Interviewer: What is the target?

Designer: The flagellar protein FliT from Alphaproteobacteria, possibly just one domain of it.

Interviewer: The target's sequence is METILHYIQELQRMADDLAGGVSDVTRYEEECESFFARLEEIVGDNFPAQASFLEARLTGARANMAYLLRQQGDMERHQSLVKRGLDGIYQSLKNPPLQVEADDGEGDYTY

The starting binder, a nanobody, is EVKLVESGGGLVQPGGSLRLSCAASGSVSIIRVMGWYRQTPGKQRDLVADIFSSGFTVYGDSVKGRFTISRDNTKNTVYLQMNSLKPEDTAVYYCYGFGKNKQKYWGQGTQVTVSS

Where do they meet?

Designer: On a mostly helical surface, where the target's Y7, F35 and I42 offer hydrophobic packing beside R38 and several acidic residues. Numbering is sequential along each chain, with no antibody scheme. Every structure and binding effect here is a model's prediction, presumably a reasonable guess but not a measurement.

Interviewer: Trial 1 mutates the binder with F56->W in CDR2 and K104->H in CDR3. Is predicted binding stronger or weaker?

Designer: Much weaker, with no reliable placement on the target. F56 originally lies against the target's E10 and F35, while K104 forms a salt bridge with its E41. Histidine is mostly uncharged, so losing that bridge may contribute. The start remains the running best.

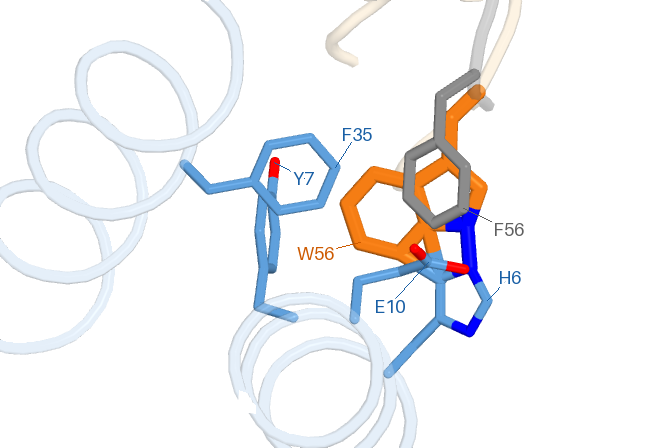
F56->W beside H6, Y7, E10 and F35, with the old side chain gray, the new one orange and target residues blue. In every panel, a dashed line is a polar contact in that particular model; the text follows the consensus of the predictions, so the two can differ.

Interviewer: Trial 2 pairs F56->W with K102->R in CDR3. Is that a predicted improvement or a liability?

Designer: A liability, so it is dropped. The larger ring keeps the target's F35 but trades E10 for M14 and E31. Arginine preserves the salt bridge to target E40, still near the like-charged R62. The binder's V58 and Y59 lose target T3, perhaps reflecting a less favorable fit.

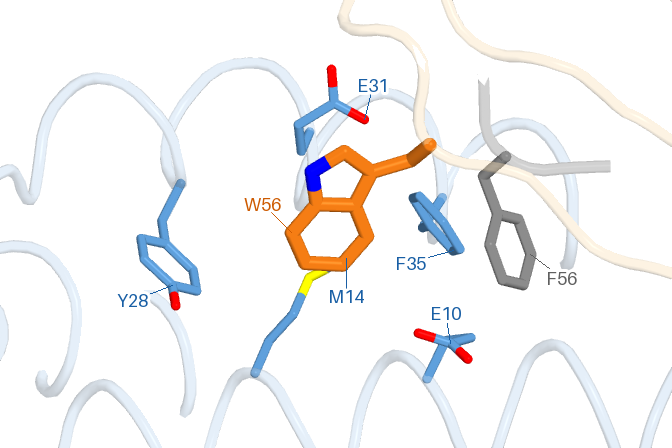
F56->W with target E10, M14, E31 and F35.

Interviewer: Tell me plainly whether trial 3, V58->I in CDR2 with Y96->D in CDR3, is expected to help or harm.

Designer: It helps, and becomes the running best. Isoleucine keeps the target's Y7 and reaches H6 instead of T3. Aspartate replaces tyrosine's hydrogen bond and packing against target R38 with a salt bridge, though it sits near the acidic E41. Either mutation could account for the gain.

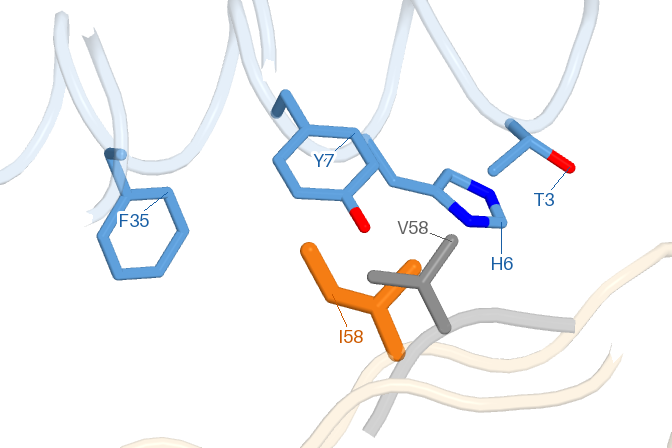
V58->I with target T3, H6, Y7 and F35.

Interviewer: Trial 4 applies F56->W, I58->A and D96->Y to that design. Stronger or weaker in the prediction?

Designer: Stronger, and all three carry forward. Tryptophan keeps the target's E10 and F35, adds H6 and Y7, and hydrogen-bonds to E10. Alanine touches only Y7, while the restored Y96 again packs against and hydrogen-bonds to R38. Since W56 fares poorly alongside V58 earlier, I suspect the smaller neighbor makes room for it.

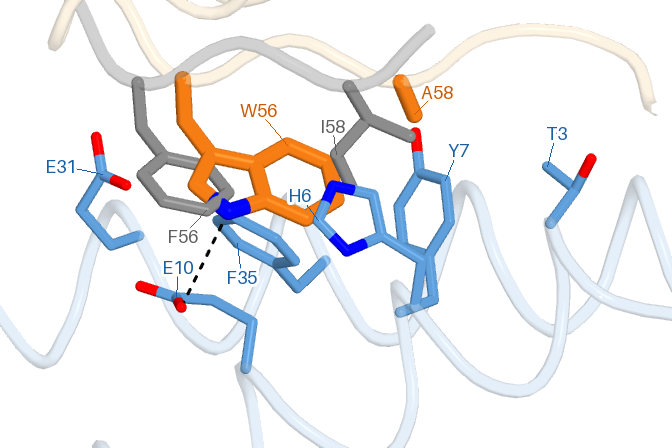
F56->W and I58->A with target H6, Y7, E10 and F35.

Interviewer: Does trial 5, V33->F in CDR1 with S53->R in CDR2, improve modelled binding, or is it a liability?

Designer: It's a liability. Phenylalanine keeps valine's contact with target R38 and adds S34, and arginine bridges to E30 where serine has no steady partner. The binder's D61 does lose a hydrogen bond to the backbone of target E2, but the contacts don't clearly explain the decline.

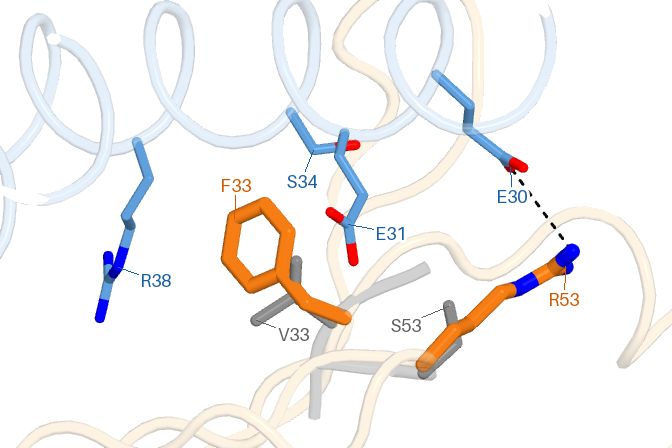
V33->F and S53->R with target E30, S34 and R38.

Interviewer: Trial 6 makes D50->Q, F52->M and T57->H in CDR2. Does the model say they help or harm?

Designer: They harm greatly, leaving no trustworthy pose. In the running best, D50 hydrogen-bonds to the target's Y7 and pairs with R38, F52 nestles among Y7, S34, F35 and R38, and T57 makes a backbone hydrogen bond with H6. Removing both the charge and the ring plausibly undoes the center of the interface.

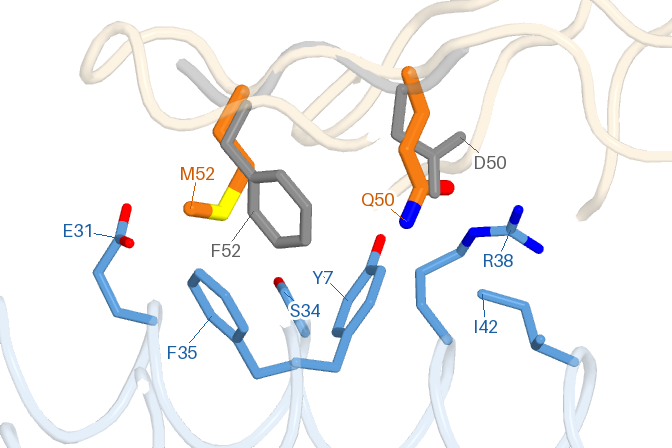
F52->M and D50->Q, laid onto the earlier pose, with target Y7, F35 and R38.

Interviewer: With F52->L and W56->F in trial 7, would you predict a stronger or weaker binder?

Designer: Weaker, so the running best stands. Leucine holds the target's Y7 and F35 but loses S34 and R38. F56 touches the same residues as tryptophan, without the hydrogen bond to E10. Both side chains shrink, and may cover the site less well.

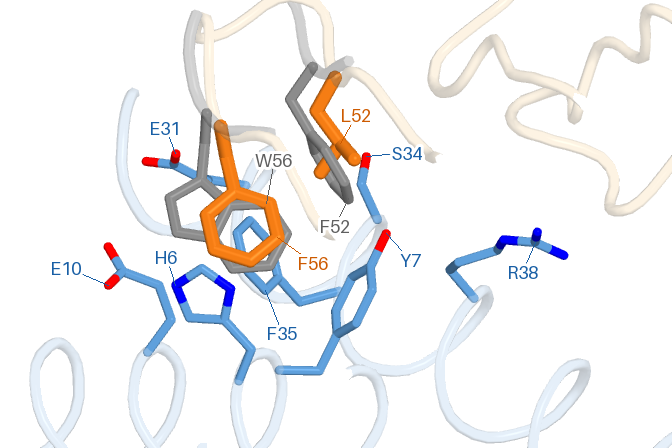
W56->F and F52->L with target Y7, E10, F35 and R38.

Interviewer: Trial 8 combines R32->N in CDR1 with A58->V. A predicted improvement or a liability?

Designer: A severe liability, and the model cannot settle on a complex. Neutral asparagine cannot replace R32's salt bridge to target E30. Valine also adds bulk where alanine meets target Y7, possibly crowding the binder's W56.

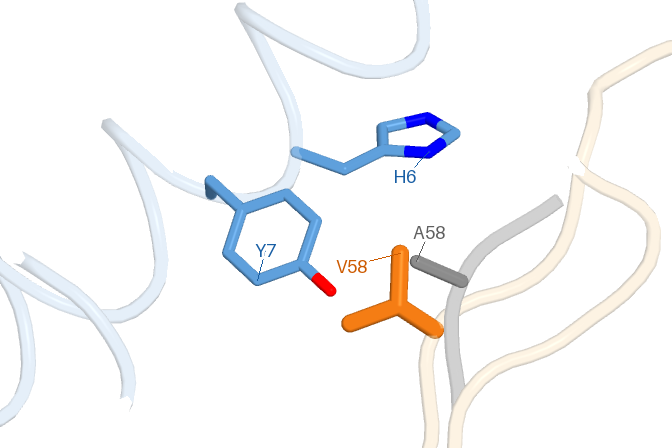
A58->V with target H6 and Y7.

Interviewer: Is trial 9, D50->S with A58->L, expected to help or harm?

Designer: It harms badly, with no dependable binding arrangement. Serine lacks the charge that pairs D50 with target R38, and leucine needs much more space than alanine beside target Y7. Either could be responsible.

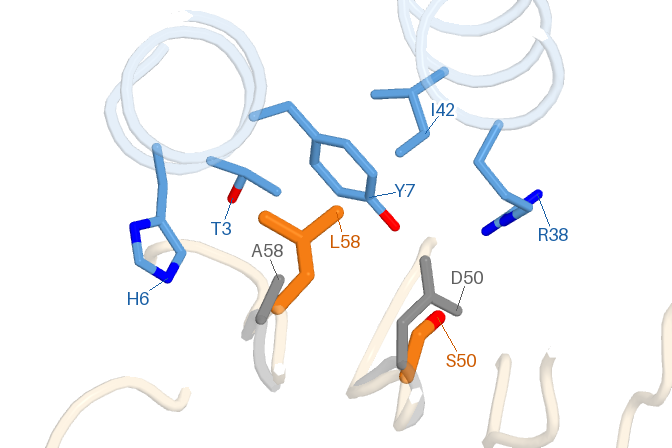
A58->L and D50->S, laid onto the earlier pose, with target H6, Y7 and R38.

Interviewer: Trial 10 tries F52->S and S54->R in CDR2. Is computed binding stronger or weaker?

Designer: Far weaker, and the pose is uncertain. Serine cannot fill the ring's place between the target's Y7, F35 and R38. Arginine could in principle pair with target E31, but is much longer than the serine that hydrogen-bonds there.

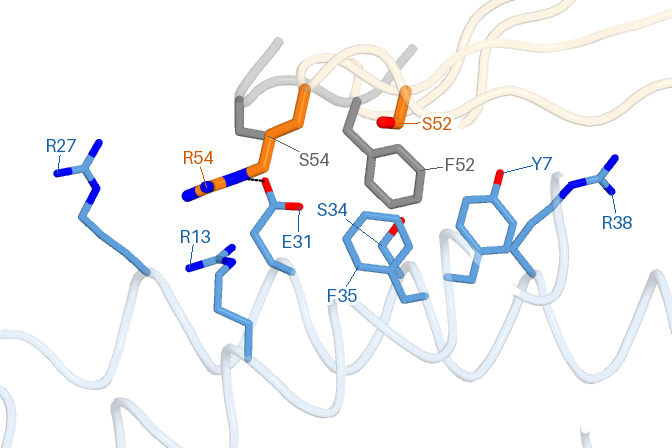
F52->S and S54->R with target Y7, E31, F35 and R38.

Interviewer: Do D50->E and S54->N in trial 11 improve predicted binding, or are they a liability?

Designer: A large liability. Yet glutamate keeps aspartate's links to the target's Y7 and R38, and asparagine keeps serine's hydrogen bond to E31 while adding packing. Binder D61 loses its bond to the backbone of target E2, but the contacts hardly explain such a drop. Longer side chains may strain the fit.

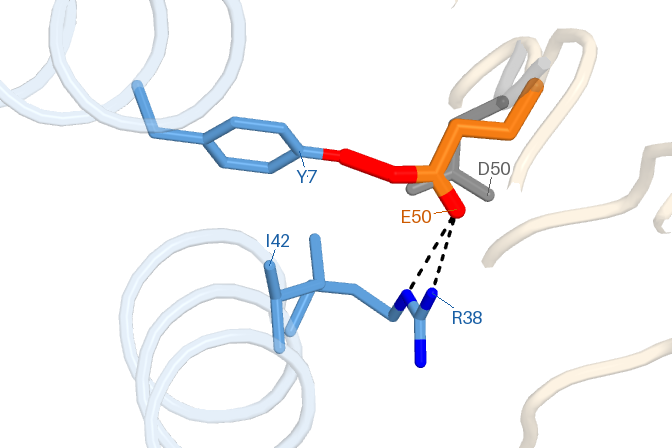
D50->E with target Y7, R38 and I42.

Interviewer: Tell me whether the model finds trial 12, D50->T with Y96->E, helpful or harmful.

Designer: Very harmful, with no convincing placement. Both original residues hold the target's R38, D50 by charge and Y96 by packing and a hydrogen bond. An acid at 96 appears in the improved design of trial 3, but with D50 intact, so it may be unable to stand in for D50.

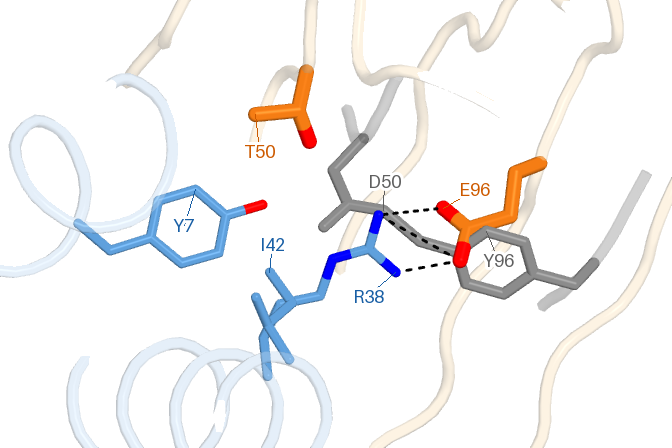
D50->T and Y96->E with target Y7, R38 and I42.

Interviewer: Would F52->P with Y96->F, trial 13, give stronger or weaker predicted binding?

Designer: Much weaker, without a credible pose. Proline removes the ring lying against the target's Y7 and F35 and may distort CDR2. Phenylalanine at 96 lacks the hydroxyl for hydrogen bonding to target R38.

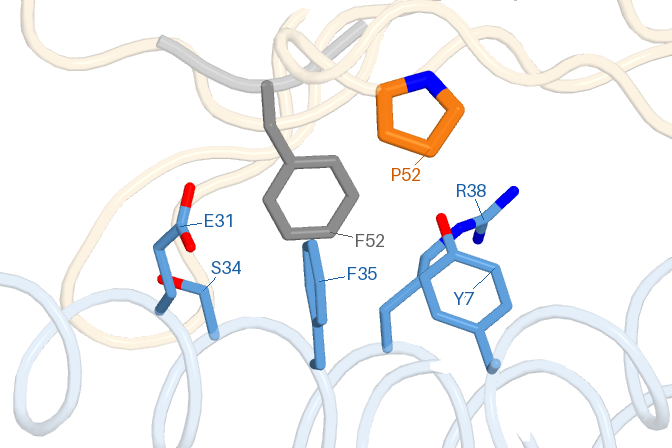
F52->P with target Y7, S34, F35 and R38.

Interviewer: Trial 14 brings F52->L, S54->D and W56->R. An improvement in the model, or a liability?

Designer: A major liability, and the binder's position is unresolved. Both aromatic rings covering the target's Y7 and F35 are gone. Aspartate also puts a negative charge where serine bonds to target E31, which probably causes repulsion.

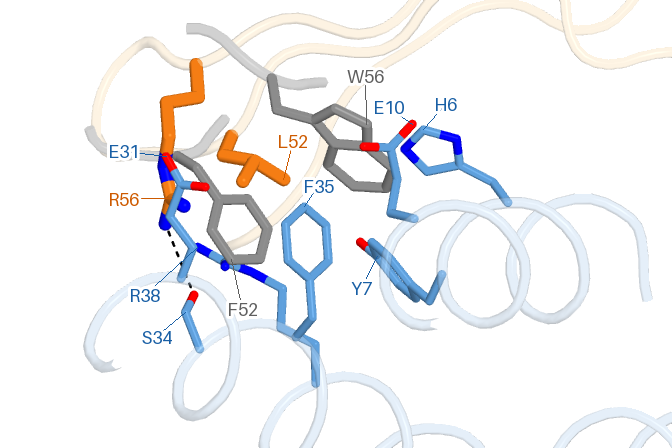
W56->R and F52->L with target Y7, E10, F35 and R38.

Interviewer: Are S54->W and W56->V, in trial 15, predicted to help or harm?

Designer: They harm considerably. W54 rests against the target's E31, S34 and F35 but gives up serine's hydrogen bond. V56 retains only F35, losing H6, Y7 and E10, and binder D61 loses its bonds to target T3. A ring at 54 apparently cannot replace one at 56.

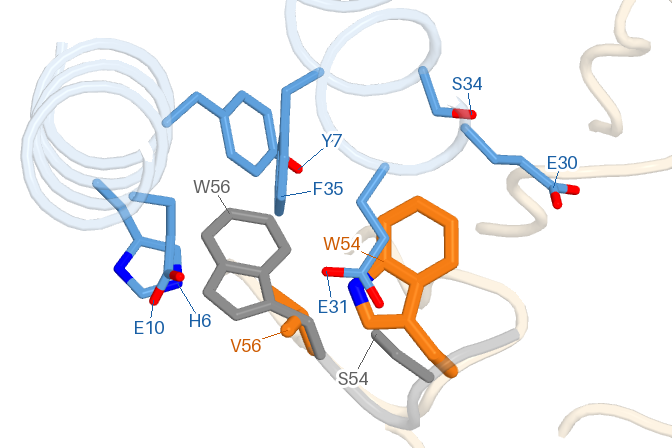
W56->V and S54->W with target Y7, E10, E31 and F35.

Interviewer: Trial 16 makes F98->L and K102->R in CDR3. Is the binder predicted to be stronger or weaker?

Designer: Stronger, making this the running best. Leucine keeps the target's R38 but releases A37, which R102 now touches. The salt bridge from 102 moves from target E33 to E40, with R62 still nearby, and the binder's Y37 gains packing against R38. K102->R also appears in the weaker trial 2, so its value may depend on its neighbors.

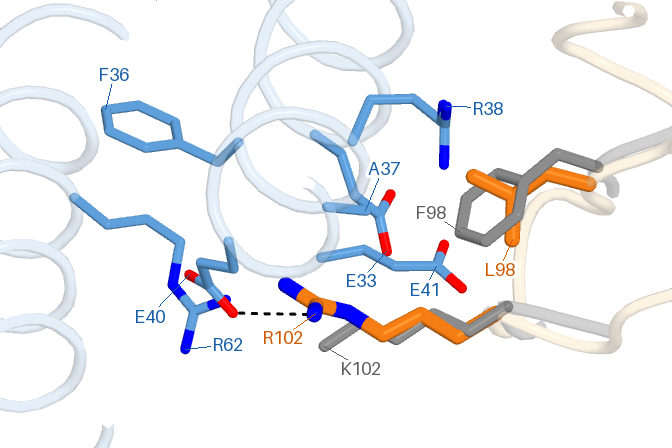
K102->R and F98->L with target E33, A37, R38 and E40.

Interviewer: Does trial 17, with D50->N, S54->Y and Y59->G in CDR2, improve computed binding, or is it a liability?

Designer: It's a serious liability, yielding no reliable complex. Asparagine removes the charge facing target R38, and tyrosine replaces E31's small hydrogen-bond partner with a bulky one. Y59 bonds to target T3 through the backbone, which glycine might make too flexible.

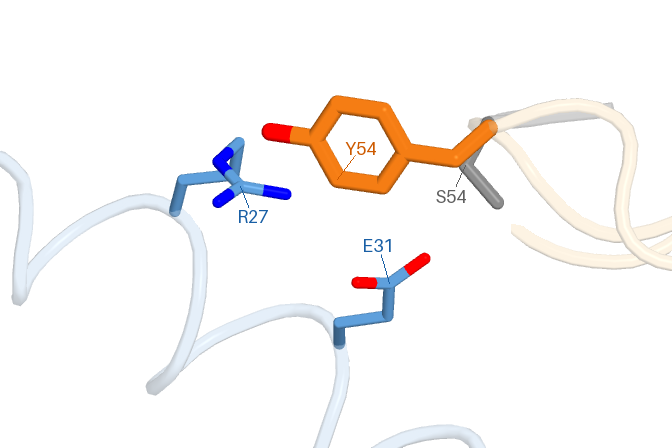
S54->Y, laid onto the earlier pose, with target R27 and E31.

Interviewer: Trial 18 combines V33->A, W56->E and, in CDR3, K100->R. Plainly, does the prediction say help or harm?

Designer: Great harm, with no well-defined pose. Glutamate replaces the ring spanning the target's H6, Y7, E10 and F35, and may repel E10. Alanine offers target R38 less surface than valine, while K100 has no steady contact to lose.

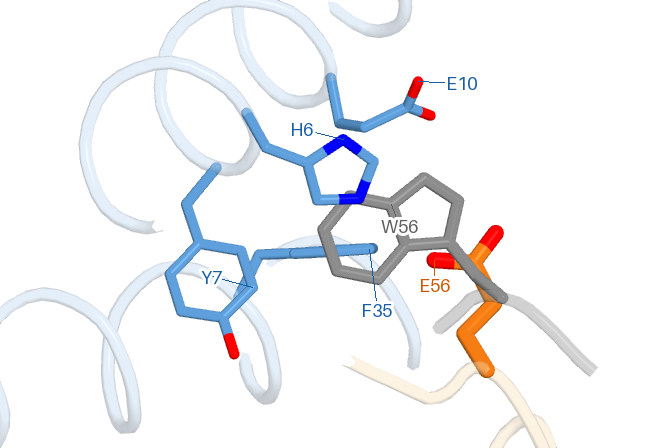
W56->E with target H6, Y7, E10 and F35.

Interviewer: Which design is best overall?

Designer: The one from trial 16, carrying F56->W, V58->A, F98->L and K102->R. It is predicted to bind far better than the start, with a confidently modelled interface.

Its sequence is EVKLVESGGGLVQPGGSLRLSCAASGSVSIIRVMGWYRQTPGKQRDLVADIFSSGWTAYGDSVKGRFTISRDNTKNTVYLQMNSLKPEDTAVYYCYGLGKNRQKYWGQGTQVTVSS

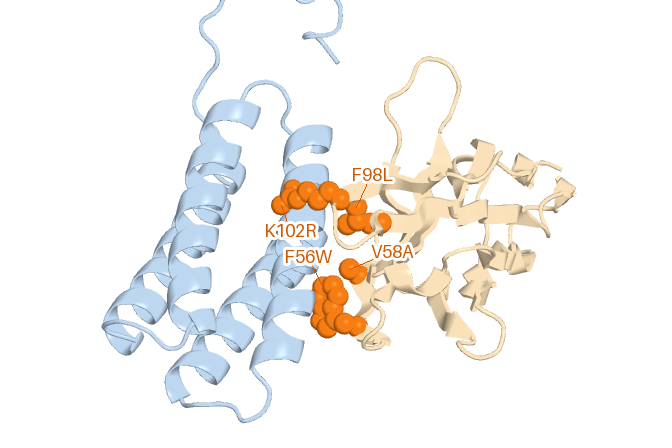
The whole final complex, with the target pale blue, the binder pale orange and side chains that differ from the start as orange spheres.

Interviewer: What does this target want from a binder?

Designer: The predictions favor aromatic cover for the target's Y7 and F35, from F52 and from W56 with a small alanine at 58. They favor surrounding target R38 with a short acid at 50, hydrogen bonds from the binder's Y37 and Y96, and hydrophobic packing from V33 and L98.

Around that center, they favor a small hydrogen-bonding serine at 54 facing target E31, and positive side chains at 32, 45, 102 and 104 facing the target's E30, D45, E40 and E41. The binder's T57, Y59 and D61 hold the target's N-terminal end through hydrogen bonds.

They argue against replacing D50, F52 or S54, or putting a nonaromatic residue at 56, since every trial doing so fares worse. Mutations always come in groups here, so each position's role is an inference, and extra contacts alone do not ensure better predicted binding.